The binder covers a patch of a bacterial zinc-binding protein where two helices lie beside loops from both ends of the chain, a surface that mixes charged and nonpolar side chains. The binder is a nanobody, and residues are numbered sequentially along each chain, not by an antibody scheme. All structures and shifts in binding described here are computed, and none has been checked by experiment.

Target sequence: MANTTPLVYSCSGCSDIAQITNHVAIALDRTGDAEMSCITGVGGNVPGLVKVAKSGRPLIVLDGCPMACCKSCLQERDLEPDVYVRFDELGFKKNKGKDFIPEEADRAVEIVKDIIAKSNLDVS

Starting nanobody, the first lead: QVQLQESGGGLVQAGGSLRLSCAASGTSIKYAYLGWYRQAPGKEREFVATINSRGRTNYADSVKGRFTISRDNAKNTVYLQMNSLKPEDTAVYYCAVISVLRRRPAYWGQGTQVTVSS

Backbone model:
Amino acid sequence: MANTTPLVYSCSGCSDIAQITNHVAIALDRTGDAEMSCITGVGGNVPGLVKVAKSGRPLIVLDGCPMACCKSCLQERDLEPDVYVRFDELGFKKNKGKDFIPEEADRAVEIVKDIIAKSNLDVS
Amino acid sequence: QVQLQESGGGLVQAGGSLRLSCAASGTSIKYAYLGWYRQAPGKEREFVATINSRGRTNYADSVKGRFTISRDNAKNTVYLQMNSLKPEDTAVYYCAVISVLRRRPAYWGQGTQVTVSS
């Protein structure tokens, strides 16, 4: 039986906005809404992690900024996001060297879940 | 992987009350939708109650007014208060984390037996 659980990949950057993308990916995994996987393995061409990325499962990709590092890693493996979220476009501000606050993290989780719900991911 | 452990089941006389607890470990339940399900012998597992991440609840018609689901995020625990118990409530009760996006339970507890005698 094919696994249809969406995969989620988050930005690995050092800024608070990048860390919020990671927080959201973890939340989606822990609520059972997606399975979090390793973007660095995709970027580094690690065979097992690339194989998971190419499994045909829906791809949820969370980037913090216009550099779009998470998406770019997948595109290097000929993959495109099924759901793509750039947090800078959602009103989150990049503050390098600072931690995000819980209220920002909570808001981000709600916003991303809403985006995914409206995206019509095929979970037939 | 989140782990769920139910407790508080047992034998109770009809008309009595019982409080079930479900302790989660491995992750916070802060963002989770949680539910209780039950399975009587020879029957399929059925929905009992849900509570969303903001505390909004929903109940099966058969338990409305008698059962109350609640959550305590600080203790990482969800509860089911069962009042006015009936023999028909006899079942194994399961706690679950519910995937809202996939519209189904994602993680299950091991279950706790509730037996209501007449």
């Amino acid at each position: 039986m094919a696994n249809t659980t969406p995969l989620v990949y988050s930005c690995s950057g050092c800024s608070d906005i990048a860390q919020i993308t990671n927080h959201v990916a973890i939340a989606l995994d822990r609520t059972g809404d997606a399975e979090m996987s390793c973007i660095t393995g995709v970027g580094g061409n690690v065979p097992g992690l690339v194989k998971v990325a190419k499994s045909g499962r829906p791809l949820i990709v969370l980037d913090g900024c216009p550099m779009a590092c998470c998406k770019s890693c997948l595109q290097e493996r000929d993959l495109e996001p099924d759901v793509y979220v750039r947090f800078d476009e959602l009103g989150f501000k990049k503050n390098k060297g600072k931690d995000f606050i819980p209220e920002e993290a909570d808001r981000a989780v709600e916003i991303v879940k809403d985006i995914i719900a409206k995206s019509n991911l095929d979970v037939s | 992987q989140v782990q769920l452990q139910e407790s508080g089941g047992g034998l109770v006389q009809a008309g009595g009350s019982l409080r079930l607890s479900c302790a989660a470990s491995g992750t916070s339940i802060k963002y989770a939708y949680l539910g209780w399900y039950r399975q009587a012998p020879g029957k399929e597992r059925e929905f009992v109650a849900t509570i969303n991440s903001r505390g909004r609840t929903n109940y099966a018609d058969s338990v409305k007014g008698r059962f109350t689901i609640s959550r305590d995020n600080a203790k990482n625990t969800v509860y089911l208060q069962m009042n006015s118990l009936k023999p028909e409530d006899t079942a194994v009760y399961y706690c679950a984390v519910i995937s809202v996006l996939r519209r189904r339970p994602a993680y299950w507890g091991q279950g706790t037996q509730v037996t209501v005698s007449s």

With Lys30Asn, predicted binding weakens sharply. In the starting design, Lys30 in CDR1 forms a salt bridge with target Asp106. Asparagine is shorter and neutral, and the variant cannot be placed reliably on the target, which suggests that the charge pair helps anchor the loop. Lys30 stays.

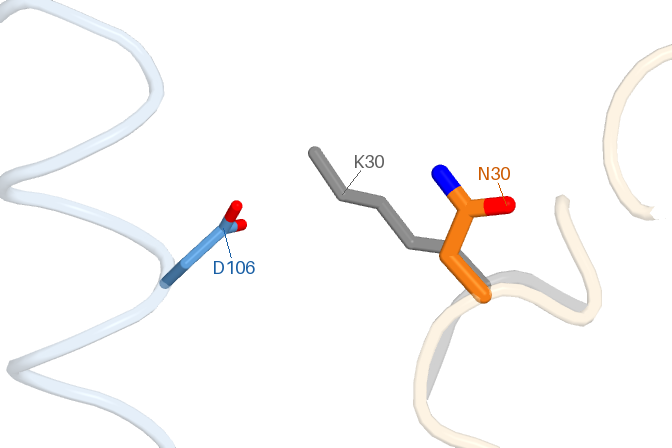
Lys30Asn beside target Asp106, with the old side chain in gray, the new one in orange and the target in blue. Only one of the repeated predictions is pictured each time, with dashes for its possible hydrogen bonds; the text goes by what most predictions agree on, which may be fewer bonds.

The Tyr33Asp change increases the nanobody's predicted affinity. This CDR1 tyrosine has no lasting contact, whereas aspartate forms a salt bridge with target Lys113. Binder Ser53 also gains a hydrogen bond to that lysine, although some CDR3 contacts are lost. Giving the lysine an acidic partner is the likely benefit, and this variant becomes the current lead.

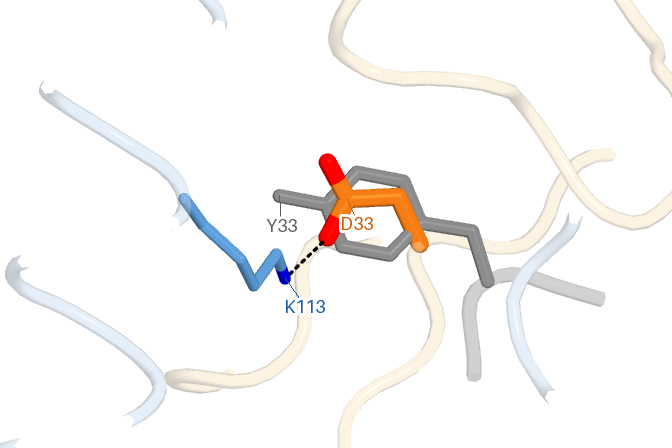
Tyr33Asp beside target Lys113.

Modelled binding after Val97Ala is worse than that of the current lead. Val97 in CDR3 only grazes target Thr31, and alanine makes no consistent contact. So small a difference hardly explains the result, though valine may help support the loop. It is retained.

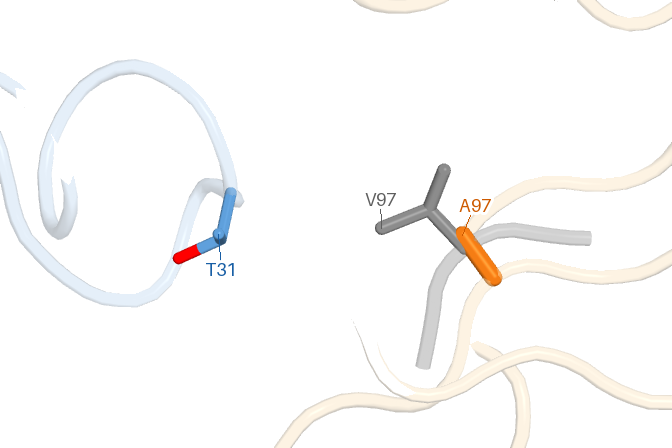
Val97Ala beside target Thr31.

According to the prediction, Tyr107Glu leaves the binder about as good at holding the target. Tyr107 in CDR3 rests against target Gly32, while glutamate finds no steady partner. The ring's contact appears dispensable, or is offset by new packing from binder Val100 and Leu101. The change is not carried forward.

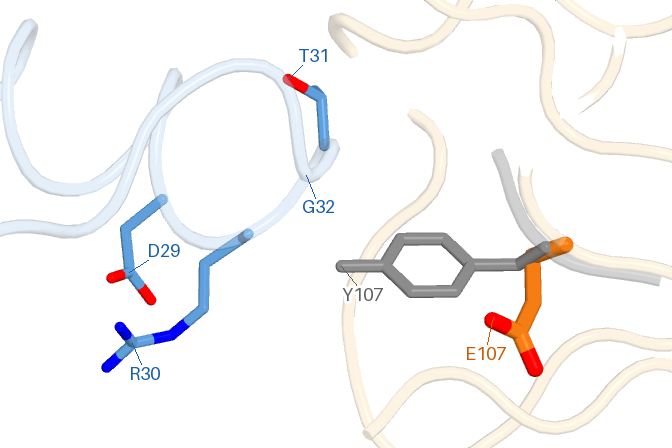
Tyr107Glu near target Asp29, Arg30, Thr31 and Gly32.

The Tyr31Arg mutant shows greatly diminished binding in the model. Tyr31 in CDR1 hydrogen-bonds to target His23 and Asp106, lies against target Ala27 and Val109, and reaches target Lys113 through its backbone. Arginine merely skims the surface, and the links from binder Asp33 and Ser53 to Lys113 disappear too. A flexible, charged chain seems a poor substitute for the ring in this partly nonpolar site, so Tyr31 stays.

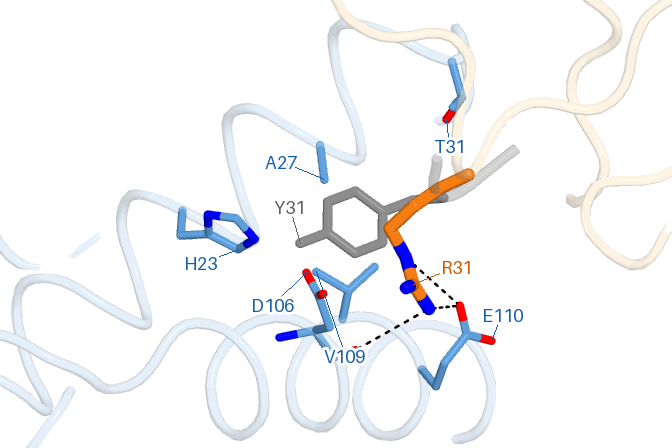
Tyr31Arg among target His23, Ala27, Thr31, Asp106, Val109 and Glu110.

What Tyr31Lys produces is much weaker predicted binding, and the lead is unchanged. No dependable binding arrangement emerges. As with arginine, a positive charge near target Asp106 apparently cannot replace the tyrosine's combination of packing and hydrogen bonding.

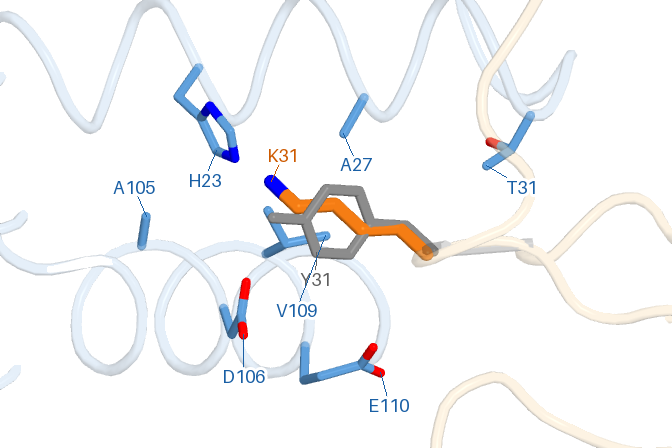
Tyr31Lys, overlaid on the earlier design's pose, near target His23, Ala27, Asp106 and Val109.

With Ser99Asn/Val100Ile/Arg103Lys, computed binding improves. In CDR3, position 99 trades a hydrogen bond to target Asp33 for one to the backbone of target Gly32. Ile100 keeps valine's backbone bond to target Asp33 and its contact with Lys113, and leans on target Asp33 and Ile116 in place of Ala117. Lys103 only brushes target Ala117, whose backbone the arginine bonded to. Fuller nonpolar packing may help, but no single change can be credited. All three enter the current lead.

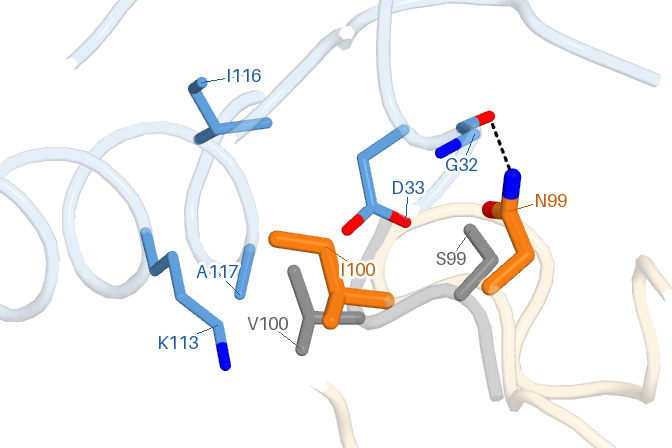
Val100Ile and Ser99Asn with target Gly32, Asp33, Lys113, Ile116 and Ala117.

Within the binder, the Asp33Thr change greatly decreases predicted affinity and is dropped. Neutral threonine cannot reproduce the salt bridge to target Lys113, and the variant's position on the target becomes uncertain. The current lead seems to depend on that charge, although the starting design docked without it.

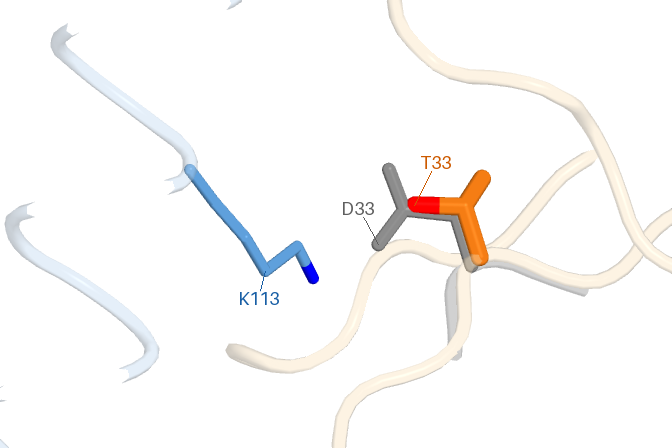
Binder Asp33Thr beside target Lys113.

Expected binding after Asp33Val/Ser53Asp/Ile98Leu is far worse than that of the current lead. Val33 gives up the salt bridge to target Lys113. Asp53 in CDR2 takes it over, but loses serine's hydrogen bond to target Glu110, an acid that may repel it. Position 98 remains at the fringe of target Asp33. Relocating the charge apparently does not compensate in this combination, and none of the changes is kept.

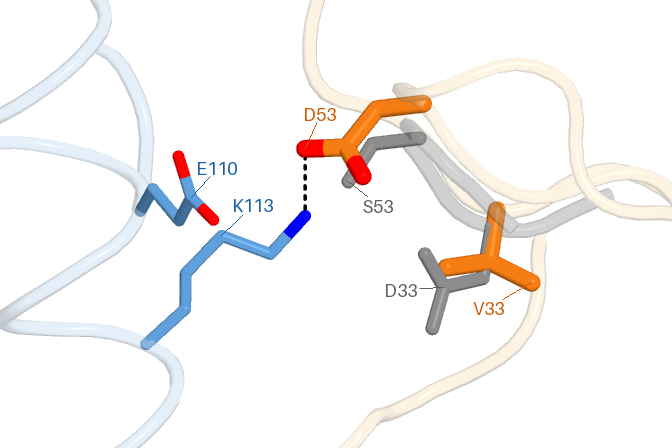
Ser53Asp and Asp33Val with target Glu110 and Lys113.

According to the prediction, Arg54Asn/Ile100Pro/Tyr107Arg makes the binder far worse at holding the target. In the lead, Arg54 in CDR2 forms salt bridges with target Glu110 and Asp114, the Ile100 backbone bonds to target Asp33, and Tyr107 meets target Gly32. The variant has no well-defined placement and is set aside. The lost charge at 54 or proline's constrained backbone, which lacks an amide hydrogen, could be responsible, but the effects cannot be separated.

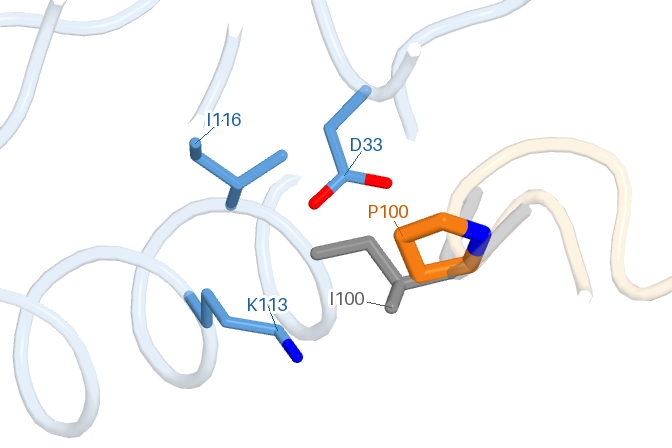
Ile100Pro with target Asp33, Lys113 and Ile116.

For the Ala32Tyr/Ser53Leu/Val97Arg mutant, modelled binding is strongly diminished. Tyr32 lies against target Thr31 and Arg97 bonds to its backbone, where the old residues hardly reached. Leu53 meets target Val109 and Glu110 but cannot make serine's hydrogen bonds to Glu110 and Lys113. Other CDR2 contacts appear, while binder Asn99 and Arg102 lose hydrogen bonds. The added bulk may shift the binder unfavorably, and the lead stands.

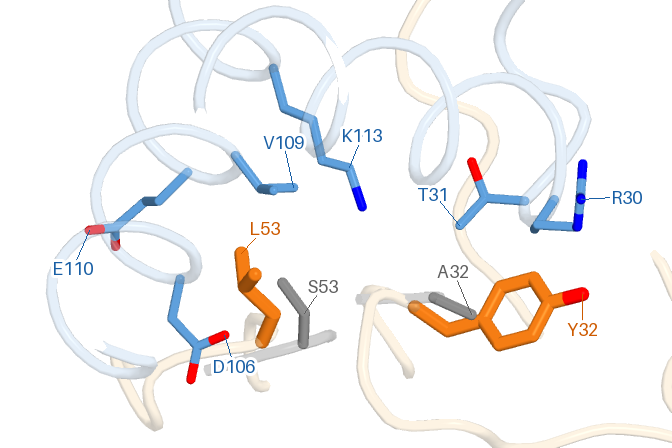
Ser53Leu and Ala32Tyr near target Thr31, Val109, Glu110 and Lys113.

What Tyr31Lys/Ser53Pro/Tyr107Arg yields is far weaker computed binding, with no trustworthy docking, so it is discarded. It removes the ring beside target His23 and Asp106, the hydroxyl serving target Glu110 and Lys113, and the ring on target Gly32. Tyr31Lys was already very damaging alone and could account for the result.

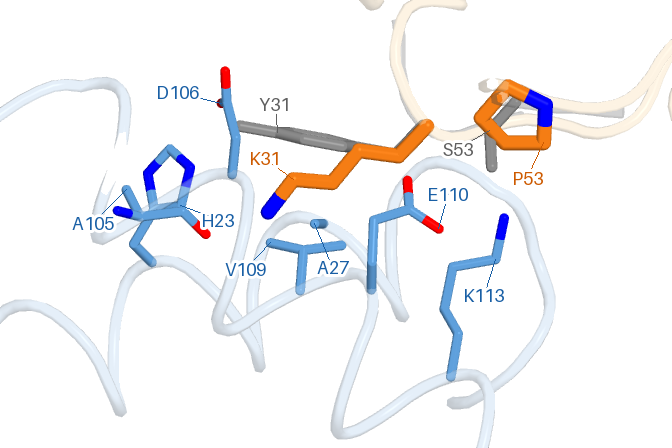
Tyr31Lys and Ser53Pro, overlaid on the earlier design's pose, near target His23, Asp106, Glu110 and Lys113.

With Arg102Tyr, binding is predicted to weaken greatly. Arg102 in CDR3 hydrogen-bonds to target Thr4 and the backbone of target Val123, spanning the two ends of that chain. Tyrosine bonds to the Thr4 backbone instead and sits against target Thr4, Pro6 and Val123. Arginine's reach or charge may matter more than the extra packing, and it is retained.

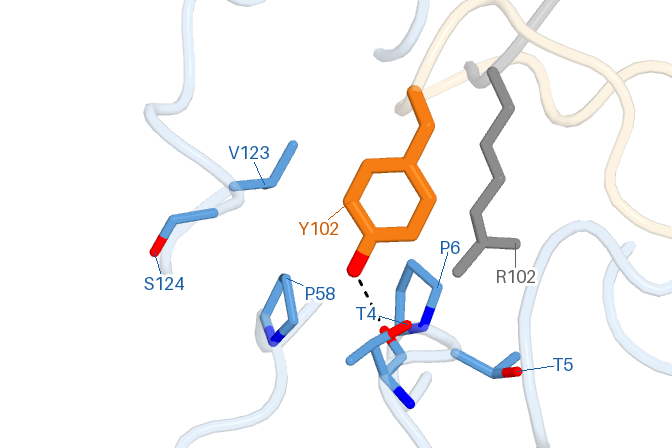
Arg102Tyr with target Thr4, Thr5, Pro6, Pro58, Val123 and Ser124.

The Thr27Ser change leaves expected affinity about the same. Thr27 in CDR1 leans on target Arg30, which serine, lacking the methyl group, scarcely reaches. Binder Asn99 also loses its bond to target Gly32. Neither contact seems decisive, and the lead keeps threonine.

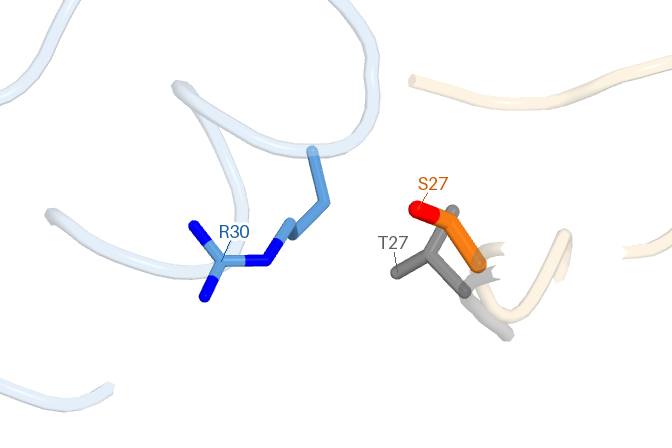
Thr27Ser beside target Arg30.

Predicted binding after Thr27Tyr/Arg54Lys/Tyr107Asn is on par with that of the current lead. Tyr27 extends the contact with target Arg30 to Ile26 and Ala27. Lys54 still meets target Glu110 but lacks arginine's salt bridges, and Asn107 leaves target Gly32. Gains and losses may cancel, or each may be small. The variant is not adopted.

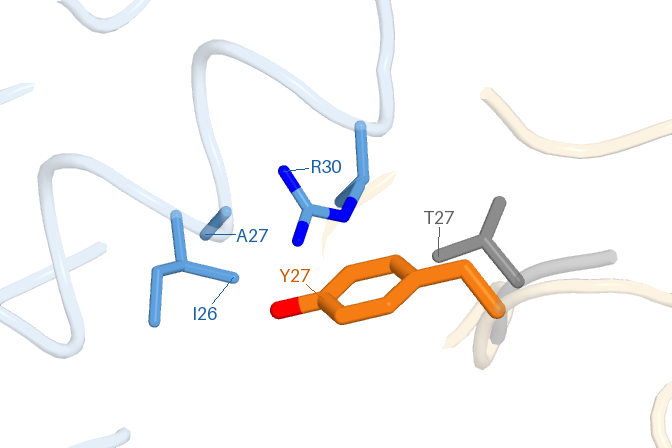
Thr27Tyr with target Ile26, Ala27 and Arg30.

According to the model, Ala32Met/Arg54Tyr/Ile100Phe makes the binder much worse at holding the target. Met32 settles against target Thr31, and Phe100 keeps isoleucine's partners. Tyr54 loses the salt bridges to target Glu110 and Asp114, while binder Asp33 and Ser53 lose their polar links to the same helix. Since the preceding variant tolerated losing the Arg54 bridges, this wider disruption, perhaps caused by bulk, is the likelier explanation. The lead is unchanged.

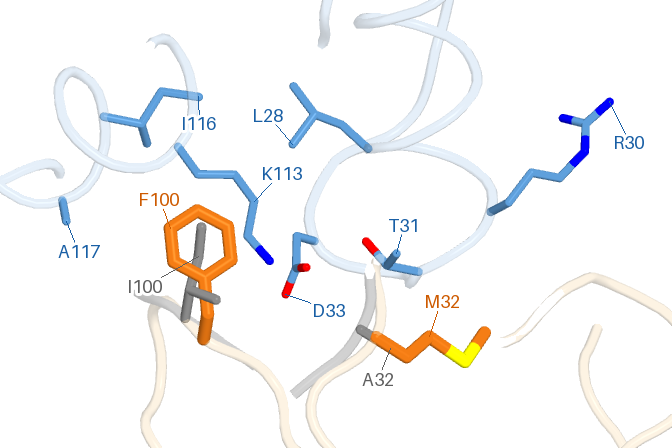
Ile100Phe and Ala32Met near target Thr31, Asp33, Lys113 and Ile116.

In the Leu101Val mutant, predicted binding is enhanced. Both CDR3 side chains touch target Pro6 and Leu121, but valine exchanges target Ile116 and Val123 for Asp122. Binder Arg102 likewise moves from Val123 to Asp122, and binder Lys103 gains a hydrogen bond to the backbone of target Ala117. The shorter side chain may let the loop seat better. This variant becomes the current lead.

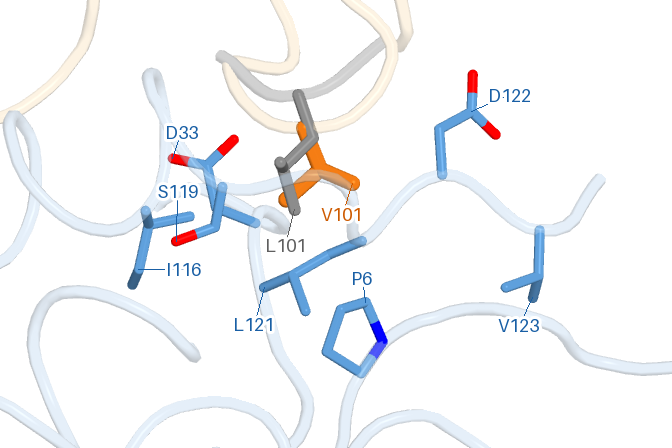
Leu101Val near target Pro6, Ile116, Leu121, Asp122 and Val123.

What Arg102Tyr produces in this new lead is, again, much weaker predicted binding. Arginine's hydrogen bond to target Thr4 and contact with target Asp122 give way to a bond to the Thr4 backbone and packing against Thr4 and Pro6. Binder Val101 also loses Asp122. The repeated result suggests that arginine suits this site, possibly because of the nearby acid, and it stays.

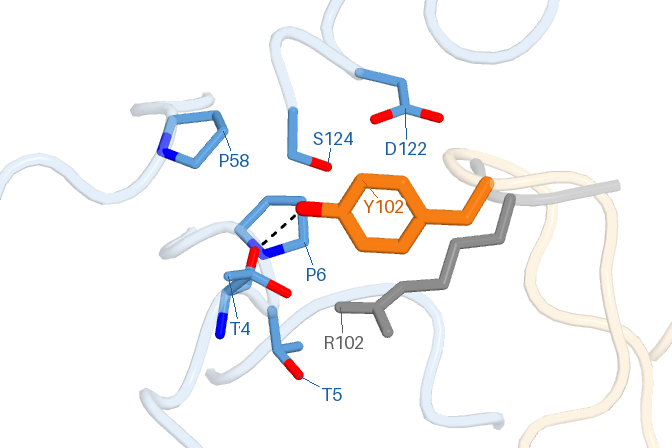
Arg102Tyr with target Thr4, Thr5, Pro6, Pro58, Asp122 and Ser124.

The best design overall carries Tyr33Asp/Ser99Asn/Val100Ile/Leu101Val/Arg103Lys. It is predicted to bind far better than the starting nanobody, and its interface is modelled with confidence.

Final sequence: QVQLQESGGGLVQAGGSLRLSCAASGTSIKYADLGWYRQAPGKEREFVATINSRGRTNYADSVKGRFTISRDNAKNTVYLQMNSLKPEDTAVYYCAVINIVRKRPAYWGQGTQVTVSS

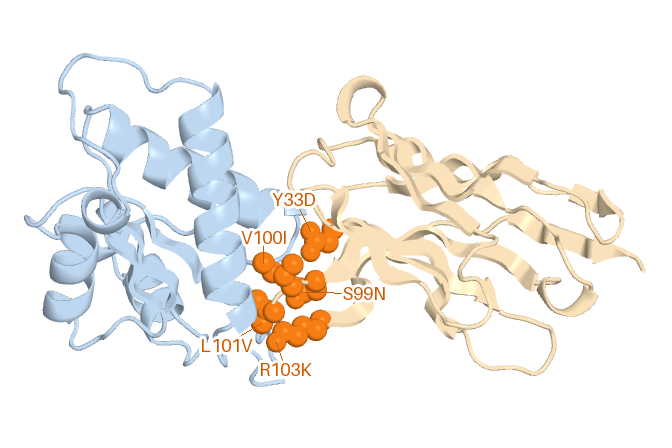
The final complex, with the target in pale blue, the binder in pale orange and side chains that differ from the start as orange spheres.

Against this target, the predictions favor a binder that complements the charges along the helix bearing Asp106, Glu110 and Lys113. In CDR1, that means Lys30 for target Asp106, Asp33 for target Lys113, and Tyr31 to cover target Ala27 and Val109 while bonding to His23 and Asp106. Small, polar Ser53 and basic Arg54 complete the network, though they were changed only in combinations, one of which tolerated lysine at 54.

In CDR3, the predictions favor valine at 97, branched nonpolar residues at 100 and 101, with valine preferred to leucine at 101, and Arg102 reaching the target's chain ends. Asn99, Ile100 and Lys103 are supported only as a group. Binder positions 27 and 107 appear more permissive. The models disfavor a basic residue at 31, removing the charge at 30 or 33, tyrosine at 102, and adding several bulky residues at once, even where these create new contacts.